Engineer: A strand valine on the target, a DUF3060 domain-containing protein, has a leucine, a phenylalanine and a histidine from our 67-residue minibinder gathered around it.

The target sequence is: MIALALALAAQVGTASVASGEPIRIAGVEQQRTIACEGRDVFVAGVDHQLTFTGACASLTLVGTDNTIIIGLKPGALVKVEGTGHNVRWKSDREPQVRVVGVDNQIERQVR

The starting binder is: SLYEEVARVLETLNAEELGEVLEVLNGKLNEYANNAYDPAVQLLFRSHYKAKHLYERHKAEEARAAQ

In silico complex, binder last:
Amino acid sequence: MIALALALAAQVGTASVASGEPIRIAGVEQQRTIACEGRDVFVAGVDHQLTFTGACASLTLVGTDNTIIIGLKPGALVKVEGTGHNVRWKSDREPQVRVVGVDNQIERQVR
Amino acid sequence: SLYEEVARVLETLNAEELGEVLEVLNGKLNEYANNAYDPAVQLLFRSHYKAKHLYERHKAEEARAAQ
Repeated sequence: MIALALALAAQVGTASVASGEPIRIAGVEQQRTIACEGRDVFVAGVDHQLTFTGACASLTLVGTDNTIIIGLKPGALVKVEGTGHNVRWKSDREPQVRVVGVDNQIERQVR
Repeated sequence: SLYEEVARVLETLNAEELGEVLEVLNGKLNEYANNAYDPAVQLLFRSHYKAKHLYERHKAEEARAAQ
């Protein structure tokens, strides 16, 4: 009976792993509701209508005429580039908002 | 800029022509929007925005003229 307890470094960790992969939505006229699960969000395109539930790590939005409702981790970075975007955010603290372009509205969701 | 040249051309188009432009732009954006920071894709975004607003303006004017 070979009962040698060689603790080779082959232990498999079973800790919870937060997803690190960003959510990426691209194209035209996507209408989706997606649970963030702590991920970064990247949206590119035109005429999307998207809802991100939970607490997202960040939002990067590029394009035109996108409507976004998003829950954010406190202090999350929100980058918006383009024209005619409407972003309504929910968070316990103000996000850090950077906007490049015209006719963009980025406001706290009141509900 | 190239966008300004494009915008001037778009302003000469009627609603039917703008609709055709928007169909072409939608096809290209479905293909390329993931490369959002590419200057050519940025031009597509801006052109789409302008064309859509001109199209909607024409459609609103047509609706008023029909009353």

Analyst: That is target Val46, which offers nonpolar surface along with Val28 and Val62. The structures and outcomes here all come from computational predictions judged at the interface, not from measurements. Each mutant of the binder is compared with the reference, the best design so far.

Engineer: Binder Tyr37 sits in a loop, resting against target Val62. What does tyrosine 37 to tryptophan do?

Analyst: The mutant ranks far worse and has no reliable placement on the target. The larger double ring may not fit where tyrosine lies.

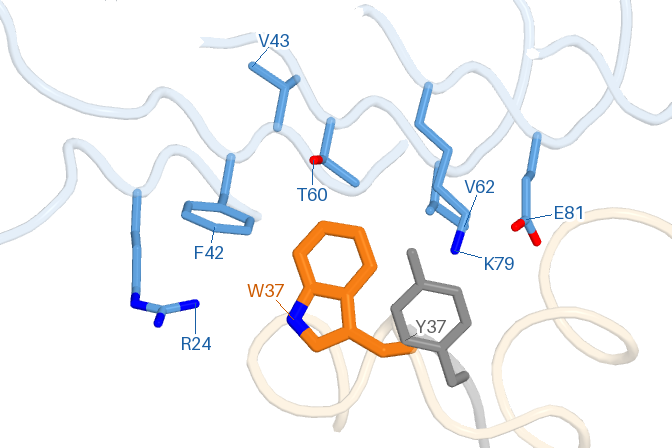
Binder tyrosine 37 to tryptophan, with the old side chain gray, the new one orange, and target residues including Val62 and Glu81 blue. In every panel, a dashed line is a polar contact in that particular model; a bond that most other predictions lack is treated as absent in the text.

Engineer: Its neighbor Ala36 also touches target Val62. How about alanine 36 to tryptophan?

Analyst: That is computed to be strongly unfavorable, and the pose becomes uncertain. A methyl group probably lets the loop approach more closely than a bulky ring can.

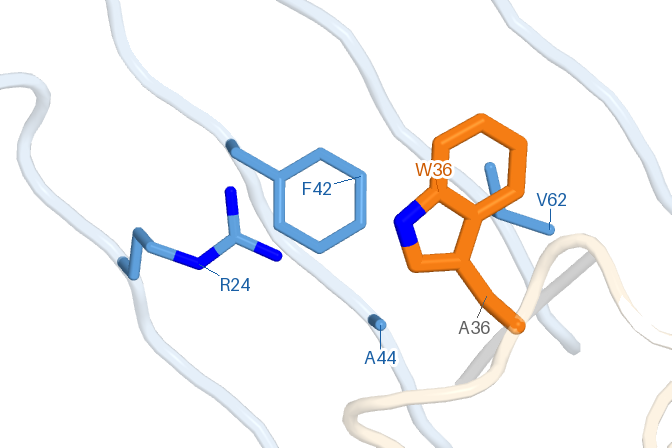
Binder alanine 36 to tryptophan, overlaid on the reference pose near target Phe42, Ala44 and Val62.

Engineer: In the same loop, Ala33 grazes target Ala26, Gly27, Ala44 and Gly45. And alanine 33 to asparagine?

Analyst: It ranks worse. Asparagine keeps no consistent contact, perhaps because these small residues offer its amide no polar side chain to pair with.

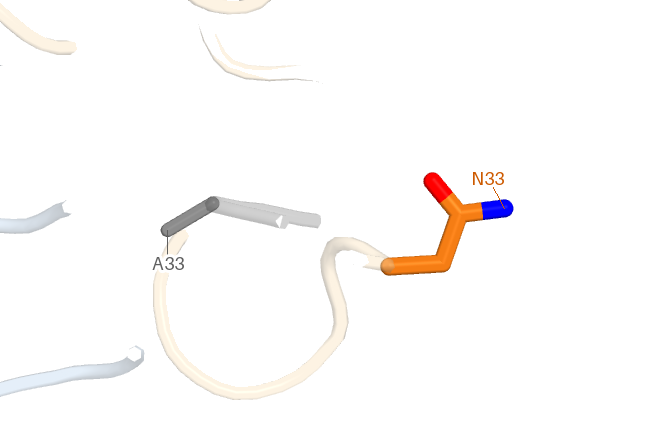
Binder alanine 33 to asparagine, with the old binder overlaid on the new pose.

Engineer: Lys52, in binder helix 3, forms salt bridges with target Asp47 and Asp65. What happens with lysine 52 to threonine?

Analyst: The modelled interaction gets much weaker, and no dependable pose emerges. Short, neutral threonine presumably cannot replace a long, positive side chain beside those carboxylates.

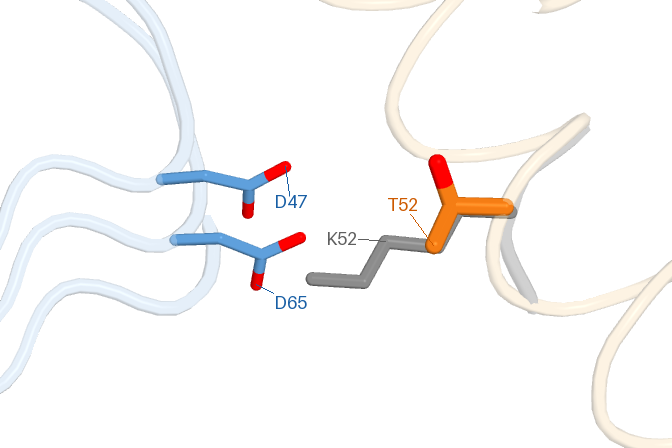
Binder lysine 52 to threonine, overlaid on the reference pose beside target Asp47 and Asp65.

Engineer: Binder loop residue Asn34 hydrogen-bonds to target Arg24 and touches Ala26. What about asparagine 34 to glutamate?

Analyst: It ranks far worse, with the binder's position left in doubt. Glutamate could in principle pair with arginine, so the contacts don't explain this; its extra length may be awkward here.

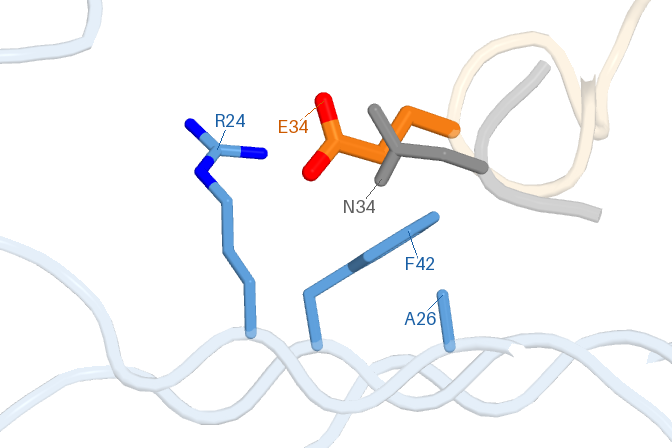
Binder asparagine 34 to glutamate, with target Arg24, Ala26 and Phe42.

Engineer: Tyr49, in binder helix 3, lies against target Thr64, Asp65 and Thr83 and hydrogen-bonds to Asp103. How does tyrosine 49 to arginine fare?

Analyst: The mutation is computed to be very unfavorable and yields no trustworthy pose. Despite the nearby acids, a flexible, charged chain seems a poor substitute for a ring.

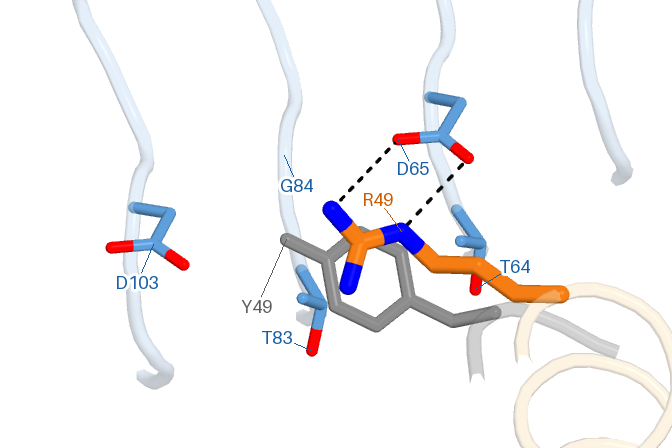
Binder tyrosine 49 to arginine, near target Thr64, Asp65, Thr83 and Asp103.

Engineer: From those same contacts, what about tyrosine 49 to histidine?

Analyst: This ranks better and becomes the reference. His49 still lies against target Thr64 and Thr83 and now hydrogen-bonds to Asp65. The bond to target Asp103 goes, as does binder Lys52's salt bridge to Asp65. The compact ring likely preserves the packing while placing a nitrogen near the carboxylate.

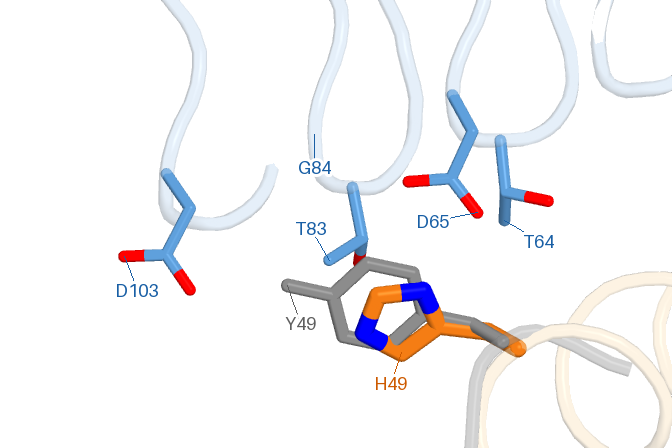
Binder tyrosine 49 to histidine, near target Thr64, Asp65, Thr83 and Asp103.

Engineer: Asn26, in binder helix 2, leans on target Val28. What does asparagine 26 to threonine give?

Analyst: A much weaker modelled interaction, without a credible pose. The contact alone doesn't explain it, though threonine branches next to the backbone, which can suit a helix poorly.

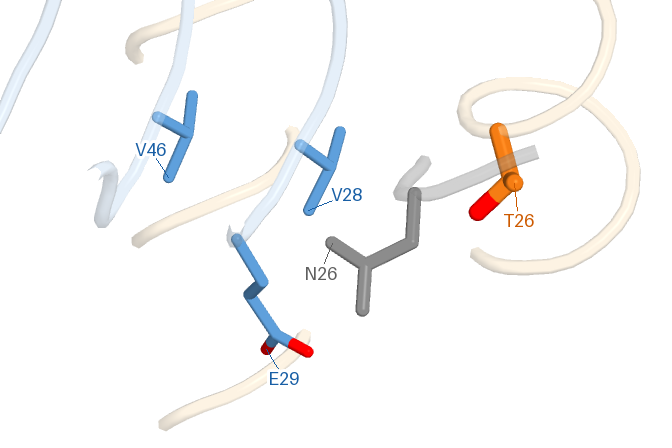
Binder asparagine 26 to threonine, with target Val28, Glu29 and Val46.

Engineer: Phe45, in binder helix 3, covers target Gly45, Val46, Val62 and Gly63. And phenylalanine 45 to threonine?

Analyst: That ranks far worse, and the binder cannot be placed with confidence. Glycines leave room for a broad ring between the valines, space that threonine probably cannot fill.

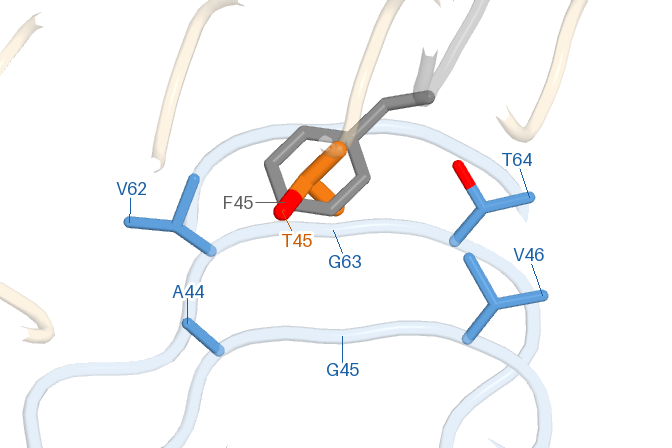
Binder phenylalanine 45 to threonine, with target Gly45, Val46, Val62 and Gly63.

Engineer: In this reference, binder Ala33 rests on target Ala44. What about alanine 33 to leucine?

Analyst: It is computed to be highly unfavorable, leaving the pose unresolved. Leucine is also nonpolar, so size is the likely problem.

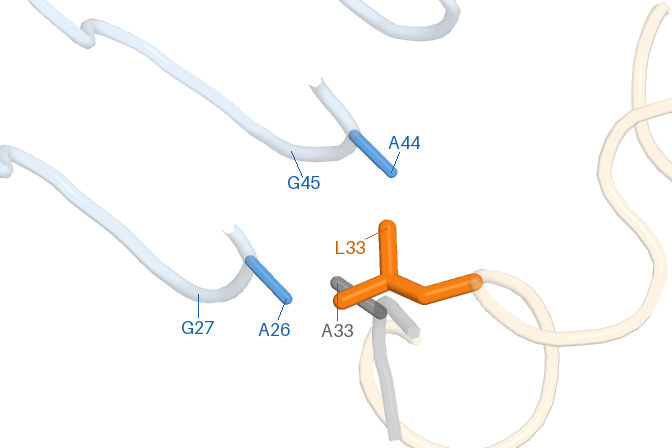
Binder alanine 33 to leucine, with target Ala26, Gly27, Ala44 and Gly45.

Engineer: His48, in binder helix 3, contacts target Val46. How does histidine 48 to phenylalanine compare?

Analyst: The modelled interaction gets far weaker, with no reliable arrangement of the two proteins. Phenylalanine ordinarily suits valine, so the contact gives no explanation; histidine's smaller size or polarity may matter.

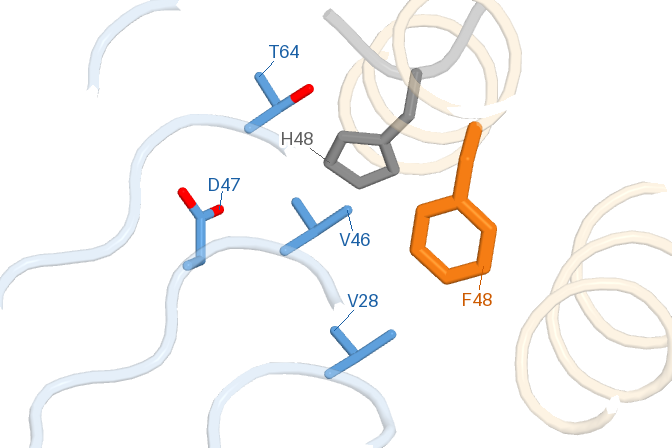
Binder histidine 48 to phenylalanine, near target Val28, Val46, Asp47 and Thr64.

Engineer: Binder His49 touches target Thr64 and Thr83 and bonds to Asp65. What happens with histidine 49 to threonine?

Analyst: The mutant ranks far worse, and its placement is uncertain. Threonine may be too short to span those partners. Taken with arginine, this suggests a preference for a ring.

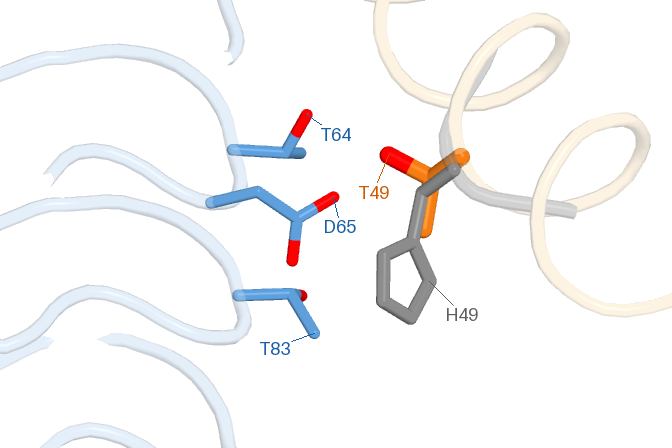
Binder histidine 49 to threonine, overlaid on the reference pose with target Thr64, Asp65 and Thr83.

Engineer: Leu29, in binder helix 2, sits against target Val28 and Val46. And leucine 29 to histidine?

Analyst: That is computed to be strongly unfavorable, with no convincing pose. A polar ring is probably a poor partner for two valines.

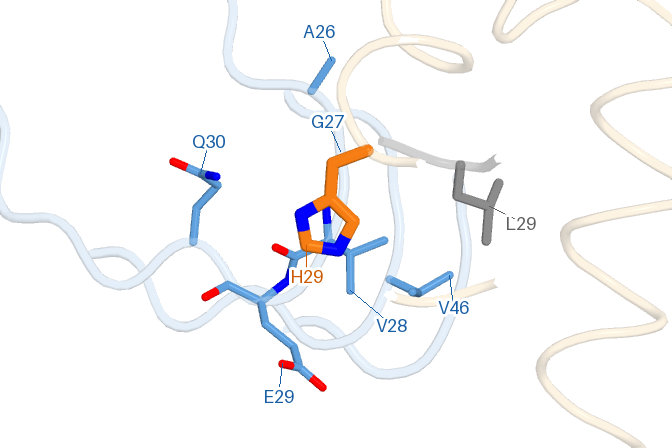
Binder leucine 29 to histidine, overlaid on the reference pose near target Val28 and Val46.

Engineer: With binder His49 present and Ala33 on target Ala44, how does alanine 33 to asparagine fare?

Analyst: Here it ranks far worse. The binder shifts, and Asn33 only brushes target Ala26, suggesting that the amide doesn't fit the previous arrangement.

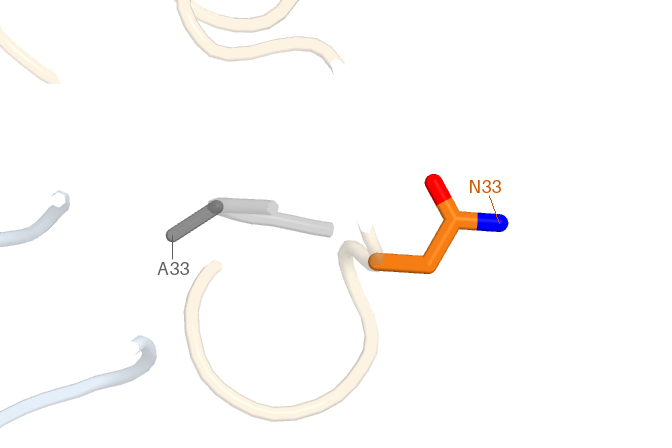
Binder alanine 33 to asparagine, with the old binder superimposed on the new pose.

Engineer: Binder Asn34 still hydrogen-bonds to target Arg24. What does asparagine 34 to alanine do?

Analyst: The modelled interaction gets stronger, so Ala34 joins His49 in the reference. The hydrogen bond is gone, and alanine only skims target Ala26, Phe42 and Ala44. Such light contacts hardly explain the gain, but a small side chain may let the loop settle more easily, consistent with the glutamate result.

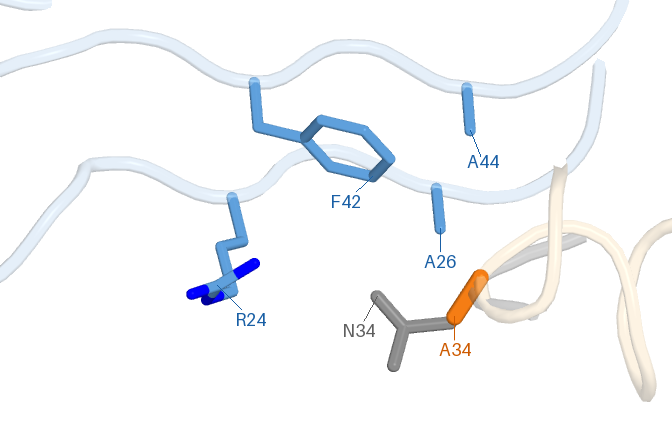
Binder asparagine 34 to alanine, with target Arg24, Ala26, Phe42 and Ala44.

Engineer: Binder Leu29 now rests on just target Val46. What about leucine 29 to isoleucine?

Analyst: It is computed to be favorable and is carried into the reference. Ile29 reaches target Gly27, Val28 and Val46, while binder Ala33 gains contact with target Ala26. Moving the branch seems to improve the fit while keeping the side chain nonpolar.

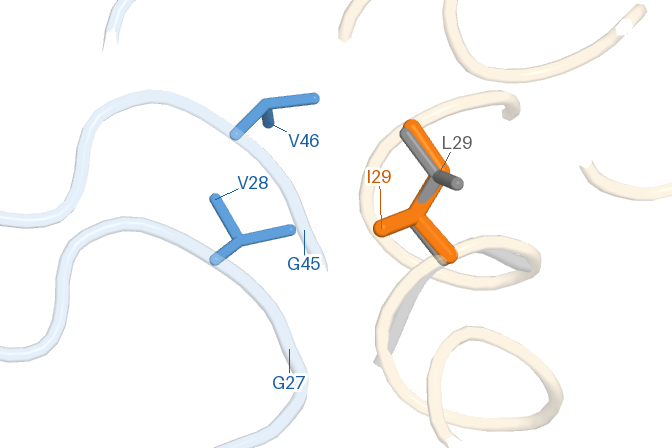
Binder leucine 29 to isoleucine, with target Gly27, Val28, Gly45 and Val46.

Engineer: So binder Ala33 touches target Ala26 and Ala44. How about alanine 33 to valine?

Analyst: It ranks far worse. Valine keeps both contacts, but binder Ile29 loses target Gly27, so the added bulk may hold the neighboring helix away.

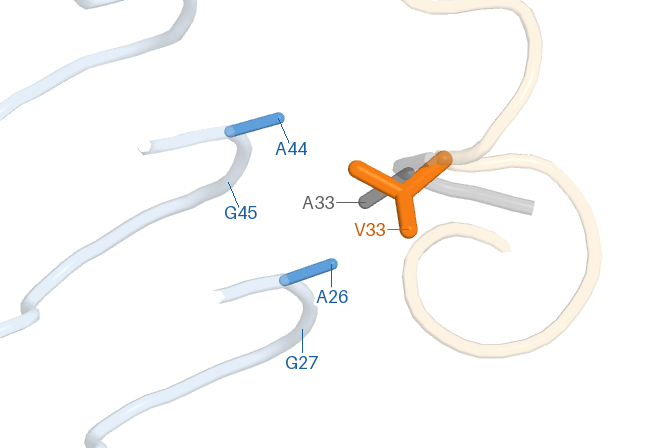
Binder alanine 33 to valine, with target Ala26, Gly27, Ala44 and Gly45.

Engineer: And alanine 33 to tyrosine, starting from the same contacts?

Analyst: The modelled interaction gets much weaker. Tyr33 touches target Ala26 but no longer Ala44. Like the other replacements here, it is probably too large.

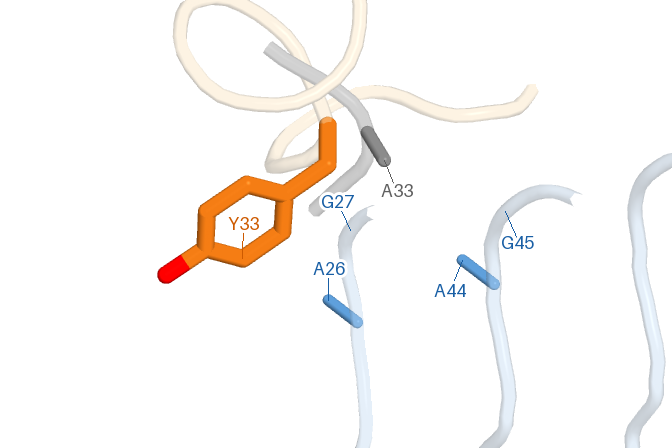
Binder alanine 33 to tyrosine, with target Ala26, Gly27, Ala44 and Gly45.

Engineer: Which design ranks best overall?

Analyst: The one combining tyrosine 49 to histidine, asparagine 34 to alanine and leucine 29 to isoleucine. It ranks far better than the start, and its interface is predicted with confidence.

Its sequence is: SLYEEVARVLETLNAEELGEVLEVLNGKINEYAANAYDPAVQLLFRSHHKAKHLYERHKAEEARAAQ

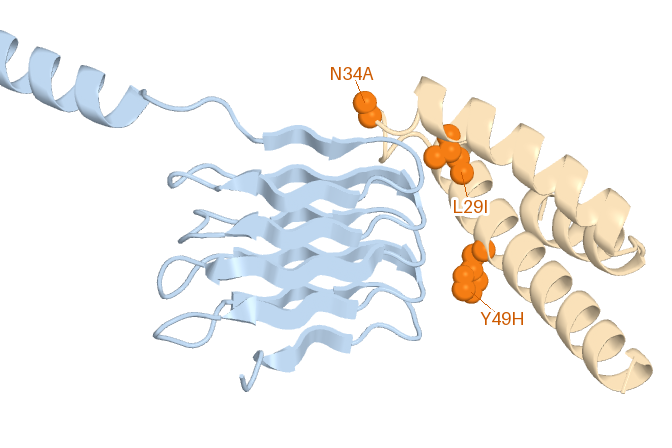
The whole final complex, with the target pale blue, the binder pale orange and side chains that differ from the start as orange spheres.

Engineer: What does this target want from a binder?

Analyst: The predictions favor closely fitted cover over its valines and glycines. Binder Phe45 supplies a broad ring over target Gly45, Val46, Val62 and Gly63, and binder Ile29 a branched, nonpolar chain over target Gly27, Val28 and Val46. Around them, binder His48 meets target Val46, binder Tyr37 meets target Val62 and Glu81, and binder Asn26 meets target Val28. Binder Asn30 hydrogen-bonds to that valine's backbone, though no mutant tests its importance.

At the acidic edge, they favor a compact, hydrogen-bonding ring at binder position 49 for target Asp65, and a long, positive side chain at binder position 52 for target Asp47. In the binder's loop, they favor alanine at 33, 34 and 36.

They disfavor added bulk in that loop, a polar ring at 29, threonine at 26 or 52, and losing the rings at 45 or 49. Even swapping one ring for another, tryptophan at 37 or phenylalanine at 48, ranks far worse, so shape appears to matter alongside chemical class.